Biochemist: The target is the Plasmodiidae homolog of NIP7, a 60S ribosome subunit biogenesis protein. Its sequence is: MRPLNDQETMIVFKKLSKFVGNNLLTMLSYSNEEYILRLHRSNVYFVRADVAKQAESLNKNSLISMGICLGKFTKTNNFFIKITAISFLNQFCIHKIWLKESGEKNFLFGNNVLKSHLLKISDNIKKGDGIMVLSMNDNPIGFGISVRNTQDIKILNVTDTVLIHQSDIGEYLRCETAI

The starting design is a 94-residue minibinder: SRAAMARLEALEAELSRLVGGVGFEAAARAVKDPGLEEKLDALERKVDREARRVDDDDPDAEDQREFIHLLKLMIQLVKIRRRRWLERERRRRQ

The predicted pose of the binder on its target:
Amino acid sequence: MRPLNDQETMIVFKKLSKFVGNNLLTMLSYSNEEYILRLHRSNVYFVRADVAKQAESLNKNSLISMGICLGKFTKTNNFFIKITAISFLNQFCIHKIWLKESGEKNFLFGNNVLKSHLLKISDNIKKGDGIMVLSMNDNPIGFGISVRNTQDIKILNVTDTVLIHQSDIGEYLRCETAI
Amino acid sequence: SRAAMARLEALEAELSRLVGGVGFEAAARAVKDPGLEEKLDALERKVDREARRVDDDDPDAEDQREFIHLLKLMIQLVKIRRRRWLERERRRRQ
Repeated sequence: MRPLNDQETMIVFKKLSKFVGNNLLTMLSYSNEEYILRLHRSNVYFVRADVAKQAESLNKNSLISMGICLGKFTKTNNFFIKITAISFLNQFCIHKIWLKESGEKNFLFGNNVLKSHLLKISDNIKKGDGIMVLSMNDNPIGFGISVRNTQDIKILNVTDTVLIHQSDIGEYLRCETAI
Repeated sequence: SRAAMARLEALEAELSRLVGGVGFEAAARAVKDPGLEEKLDALERKVDREARRVDDDDPDAEDQREFIHLLKLMIQLVKIRRRRWLERERRRRQ
């Protein structure tokens, strides 16, 4: 378990900022207790500094439930937000979409969101923004990246893609069963 | 991808040197330099100068603005974490 270097930190912050925008500072300062970022087996954890210091005095294999797993680095050095961050991300995400029941089912299979799937959408979404995806019952079910501005959605065909899937809560269940 | 991005990367490297090179958010409390906040202010002024130089016709203009936004957020994060650390140290000594 080690600190992120500067390049790794920038990559993580860039990805988080797509979802939380100006809330990034508030998110990273979320508690009066000091939290830091730590890298372990390509996963990035948002953990208390005192807990991370204790873990350094232990071996790397003694890391159990250390704060919030925000995501992981891929082999190509991209950062991918994991579904384990969904509740934390939802507190600070700027933009949301709500899906019809049929759209929810399709999204939970890992598919992108089409215009016909939308129930409701936040104002002022821009192409490239990170979007929290919610069920019609207002429960967060995942997140993705917008490929449209809010203004352009009115003129789309019903089969046009609005959002590229990134993660969903069904992914979490699939990861648990892949033992 | 251009001279502008290289200048922004140099400003990031300067931030890393100021905070000790262990990640921007963690190092500030380990650096007990009483002039750190003034040095961070000077760095922020350099970042603001780069923001004014962004050419809207540059194909990289949005990438430059995003990088600039992140640099300013990182500087503010370092300041907040340092101020919180100093306040905790003051309370412990009382």

Where does it sit on the target?

Structural biologist: Against a largely helical surface. The target's M10, F13, L24, L25 and L28 form a hydrophobic patch, bordered by charged residues such as D6, K14 and E34. All the structures are computed, and each effect comes from comparing predicted interfaces rather than from measurement.

Biochemist: What is the net effect of the binder mutation R84L?

Structural biologist: A predicted loss in binding. R84, in helix 4, hydrogen-bonds to the backbone of the target's S29 and S31. A leucine side chain cannot donate such bonds and finds no stable contact here, which probably explains the loss. The starting design stays.

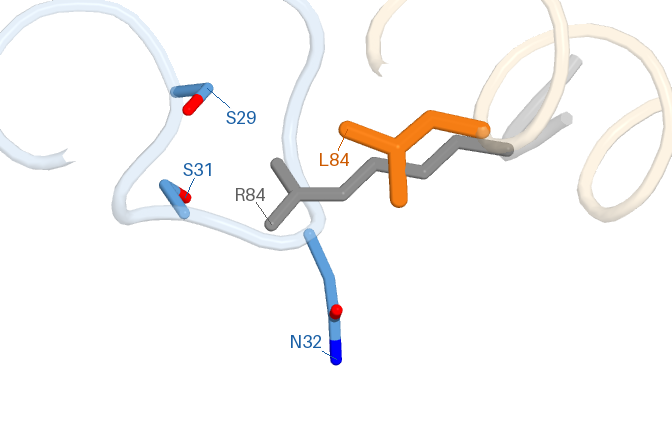
R84L near target S29, S31 and N32, with the old side chain gray, the new one orange and target residues blue. Each close-up shows one of several predicted models, with close polar atoms joined by dashes; some don't hold up in repeat predictions, and the text doesn't count them.

Biochemist: Should E66Y be carried forward?

Structural biologist: No, it is predicted to undermine binding. E66, also in helix 4, lies against the target's K14 and forms salt bridges with K14 and K18. The mutant cannot be placed reliably, so its contacts are unknown, but removing a negative charge beside those lysines is a plausible cost.

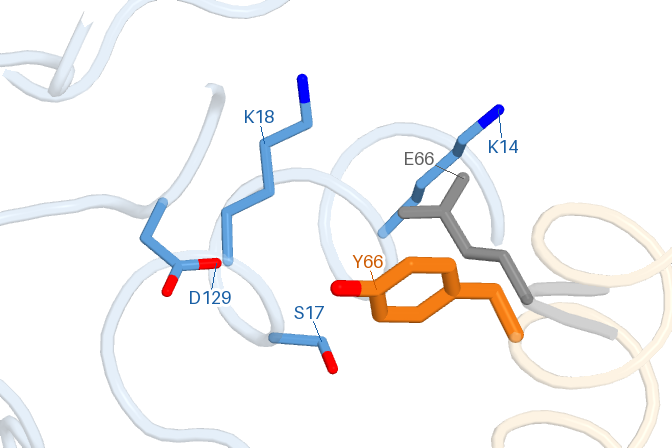
E66Y with target K14, S17, K18 and D129.

Biochemist: Is E12L a gain or a loss?

Structural biologist: A predicted gain. E12, in helix 1, only grazes the target's D6 and M10, whereas leucine settles against M10. A nonpolar side chain probably suits that methionine better, and it removes an acid from near D6. In helix 2, the binder's E25 trades its contacts with target L37 for a salt bridge to R38, and the binder's R29 loses its bridge to target E34. This mutant becomes the best design so far.

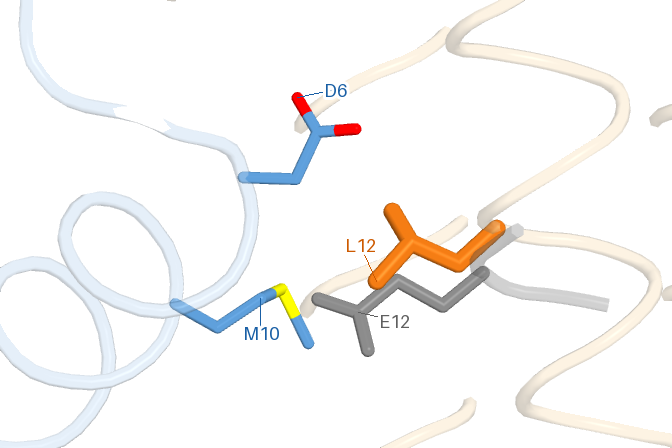
E12L with target D6 and M10.

Biochemist: Is binding preserved when E25D is added to it?

Structural biologist: Yes, predicted binding is essentially unchanged. E25 touches the target's P3 and I36 and pairs with R38. The shorter aspartate gives up P3 but keeps I36 and the salt bridge, and it hydrogen-bonds to the backbone of target L37. Either acid seems to serve, and E25 stays.

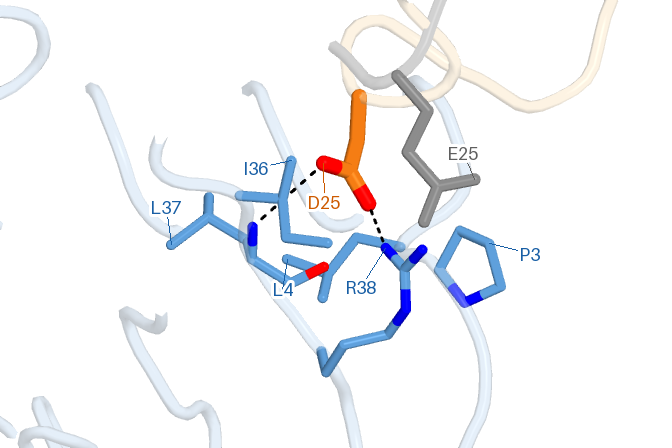
E25D with target P3, L4, I36, L37 and R38.

Biochemist: Does I80V outperform the best design so far?

Structural biologist: No, the two are predicted to be on par. I80, in helix 4, rests against the target's L25, while the smaller valine only brushes L25 and S29. That contact apparently contributes little, and the mutation is not kept.

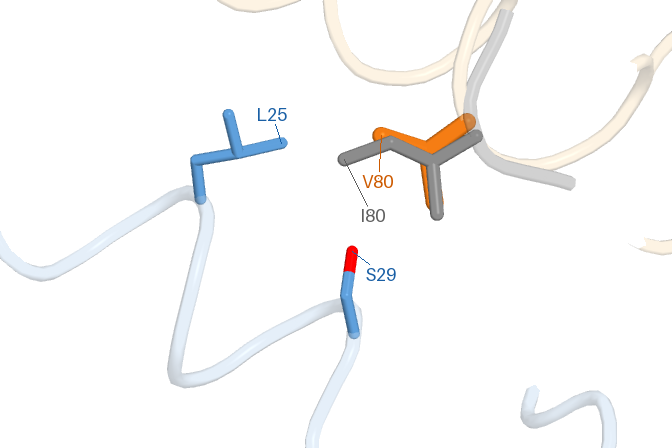
I80V with target L25 and S29.

Biochemist: How would you rate R81Y: helpful, harmful or neutral?

Structural biologist: Harmful to predicted binding. R81, in helix 4, hydrogen-bonds to the backbone of the target's Y35. Tyrosine keeps such a bond, adds one to the backbone of target L28 and lies against E34 and Y35, so its own contacts don't explain the result. The cost may lie in removing a positive charge near E34, or in the binder's L12 losing touch with target M10. R81 stays.

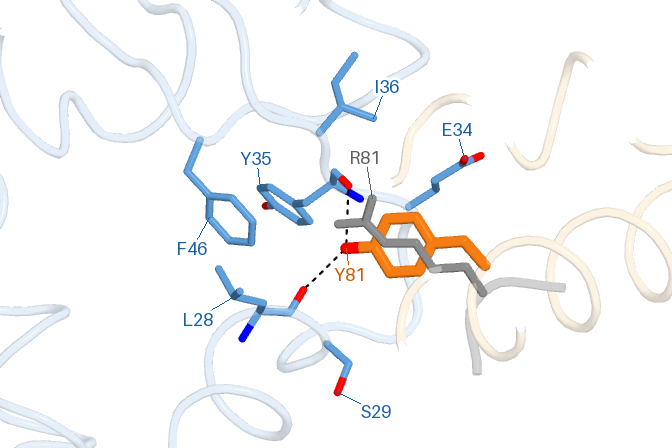
R81Y with target L28, E34, Y35 and nearby residues.

Biochemist: What does L12S do to binding overall?

Structural biologist: It gives a predicted net loss. The binder's L12 leans on target M10, while the small, polar serine makes no lasting contact. The binder's L73 also loses contact with target F13. With both glutamate and serine behind leucine, position 12 seems to favor a hydrophobic side chain that reaches M10, and L12 is retained.

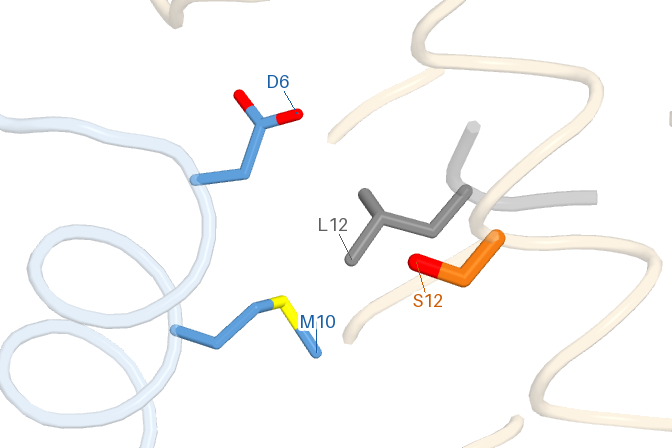
L12S with target D6 and M10.

Biochemist: Does L73V belong in the design?

Structural biologist: Yes, it is expected to boost binding. L73, in helix 4, touches the target's F13, L24 and L25. Valine keeps only L24 and L25, but the binder's H69 gains a hydrogen bond to the backbone of target G21. Perhaps the smaller side chain lets the helix seat more comfortably. The best design so far now carries E12L/L73V.

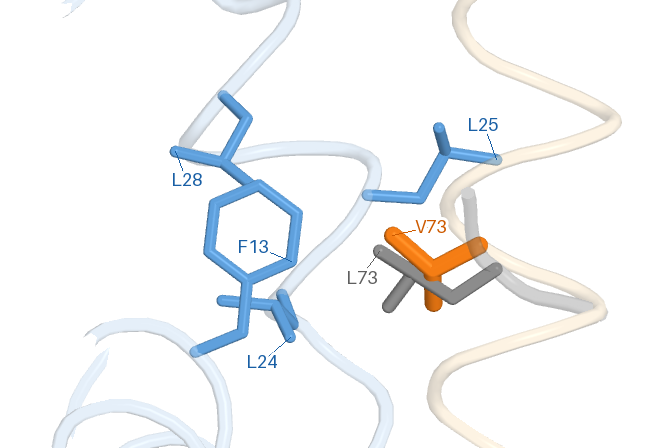
L73V with target F13, L24, L25 and L28.

Biochemist: Would you call L70K/R81E a gain or a loss?

Structural biologist: A large predicted loss. L70, in helix 4, nestles among the target's M10, F13 and K14. In this design, R81 forms a salt bridge with target E34 and hydrogen-bonds to the backbone of Y35. The mutant has no trustworthy placement, so I can only infer that lysine suits the hydrophobic patch poorly and that glutamate repels E34. The loss cannot be assigned to either mutation alone, and neither is kept.

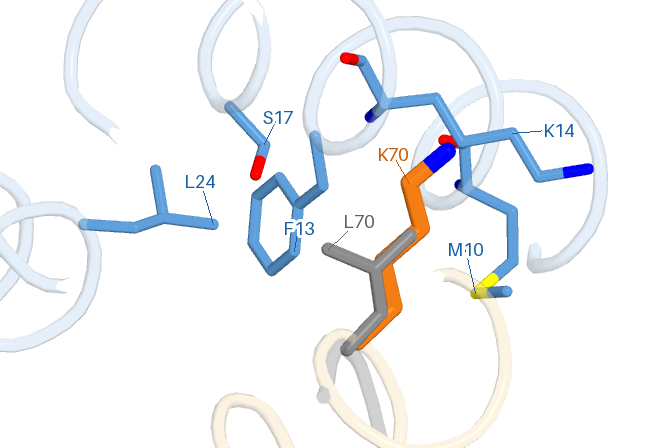
L70K, with the mutant laid onto the earlier design's pose, beside target M10, F13, K14, S17 and L24.

Biochemist: Does binding hold up with F24D?

Structural biologist: Yes, it is predicted to be about the same. F24, in the loop after helix 1, contacts the target's F13, whereas aspartate meets P3. The binder's V22 stops resting against target D6 and T9, and its E25 leaves target P3. The contacts don't show why so much rearrangement costs so little. The best design so far is unchanged.

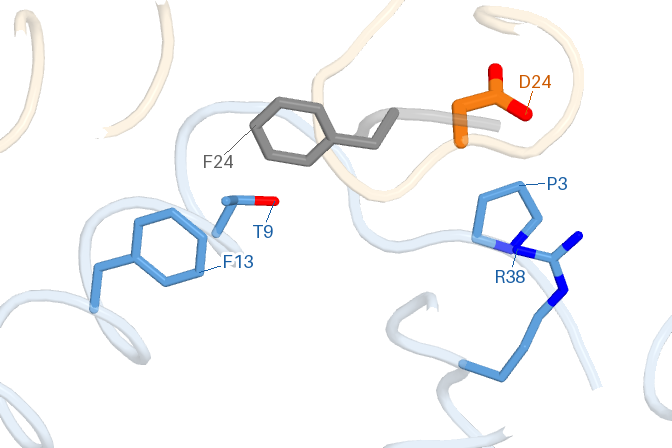
F24D with target P3, T9, F13 and R38.

Biochemist: Is it fair to say that L70W beats the best design so far?

Structural biologist: No, its predicted binding is far worse. Leucine contacts the target's M10, F13 and K14, while tryptophan contacts T9, M10 and F13. The binder's V22 loses its backbone hydrogen bond to target D6 and its packing against D6 and T9, although binder L12 and the G23 backbone pick up contacts with D6. The bulky ring probably disturbs the fit, which suggests that size matters here as well as hydrophobicity. L70 stays.

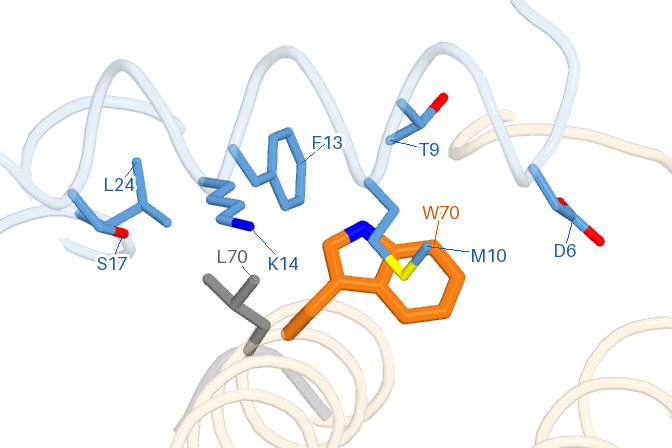
L70W with target T9, M10, F13, K14 and nearby residues.

Biochemist: Does G23R help, hurt or make no difference?

Structural biologist: It is neutral in the predictions. G23, in the binder's loop, makes only glancing contact with the target's L4 and T9. Arginine reaches target P3, but the binder's V22 loses its backbone hydrogen bond to target D6 and its contact with T9. These changes may cancel out, and the mutation is left behind.

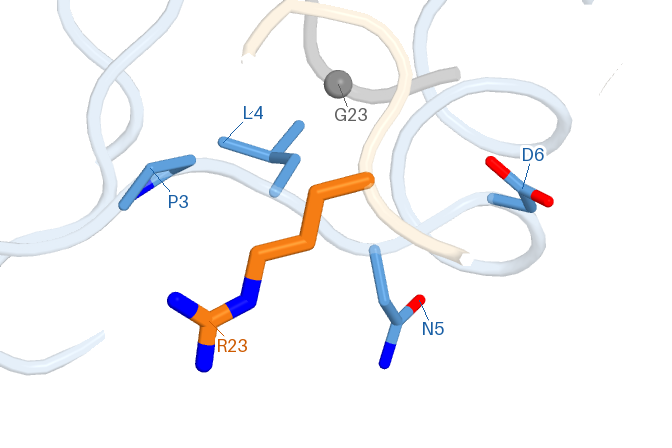
G23R, with the old binder laid onto the new pose, beside target P3, L4, N5 and D6.

Biochemist: What is the net effect of G23Q/F24S?

Structural biologist: A predicted gain in binding. Where glycine hardly met the target, glutamine lies against its L4 and L37 and hydrogen-bonds to the L37 backbone. Serine gives up phenylalanine's contact with target F13 and just skims P3. The binder's V73 now reaches target F13 and its M74 reaches D6, while its V22 loses T9 and its E25 loses P3 and the salt bridge to R38. Glutamine may anchor the loop while serine makes room, but neither mutation is assessed alone. Both join the best design so far.

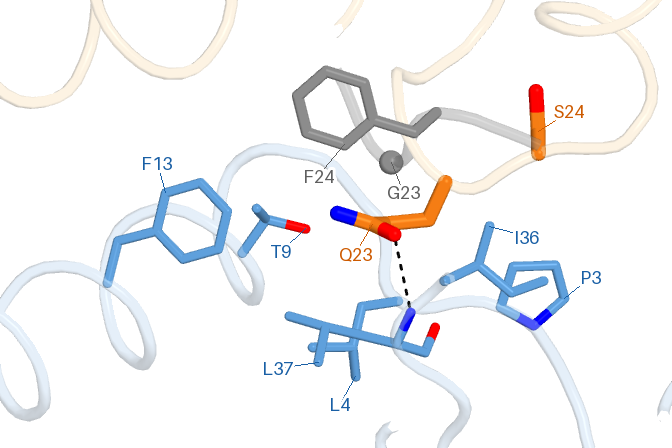
G23Q/F24S with target P3, L4, T9, F13, I36 and L37.

Biochemist: Should E9Y be added?

Structural biologist: It is optional, since predicted binding seems unaffected. Neither glutamate nor tyrosine at this helix 1 position keeps a steady hold on the target, which is probably why the swap matters little. E9 stays.

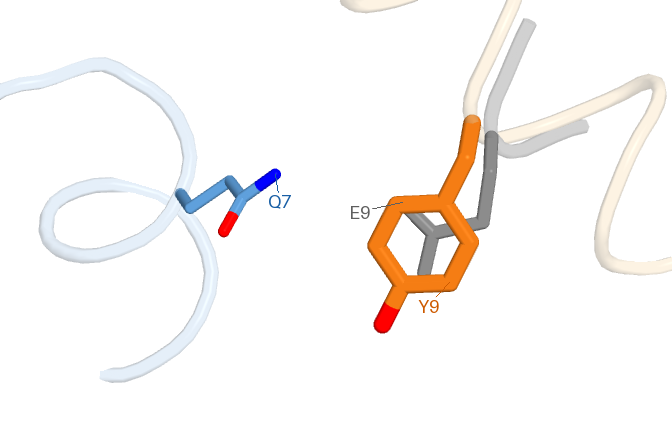
E9Y with target Q7.

Biochemist: Is S24F/R84H a gain or a loss, in your view?

Structural biologist: A predicted loss. S24 skims the target's P3, and the restored phenylalanine finds no stable partner. Histidine at position 84 keeps arginine's contact with target N32 but loses the hydrogen bonds to the S29 and S31 backbone. New contacts from binder V22, E25 and M74 to target T9, R38 and M10, respectively, do not compensate. The missing bonds echo R84L, though S24F may share the blame. Neither mutation is kept.

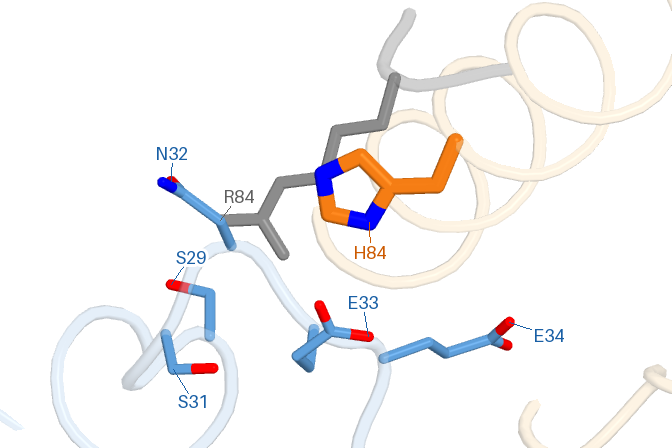
R84H with target S29, S31, N32, E33 and E34.

Biochemist: Which design ranks best overall?

Structural biologist: The E12L/G23Q/F24S/L73V mutant. Its predicted binding is far better than that of the starting design, and its interface is modelled with confidence. Its sequence is: SRAAMARLEALLAELSRLVGGVQSEAAARAVKDPGLEEKLDALERKVDREARRVDDDDPDAEDQREFIHLLKVMIQLVKIRRRRWLERERRRRQ

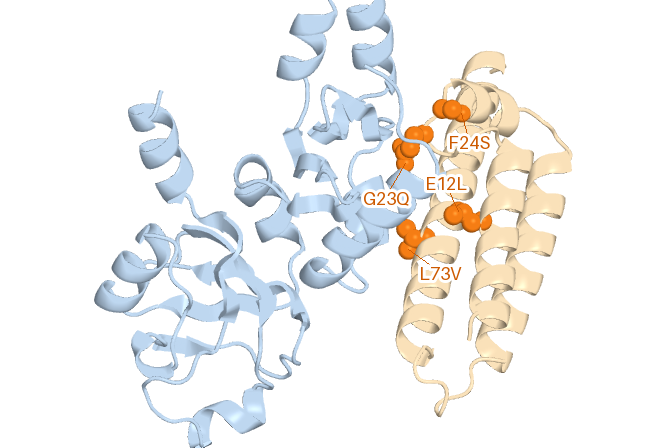
The whole final complex, with the target pale blue, the binder pale orange and side chains that differ from the start as orange spheres.

Biochemist: So what does this target want from a binder?

Structural biologist: The predictions favor a helix that lays moderately sized hydrophobic side chains across the target's M10, F13, L24, L25 and L28. On the binder, that means leucine at 70 and valine rather than leucine at 73, with leucine at 12 reaching in from helix 1. The binder's F67, M74 and L77 also cover this patch, though no mutant probes them.

Around the patch, they favor an acid at binder position 66 facing target K14, arginine at 81 beside target E34, and arginine at 84 to reach the backbone of target S29 and S31. In the binder's loop, they favor Q23 together with S24. Positions 9, 25 and 80 tolerate the mutations tried.

They argue against tryptophan at 70, the L70K/R81E pair, tyrosine at 66 or 81, serine or glutamate at 12, and side chains at 84 that give up the hydrogen bonds to the target's backbone.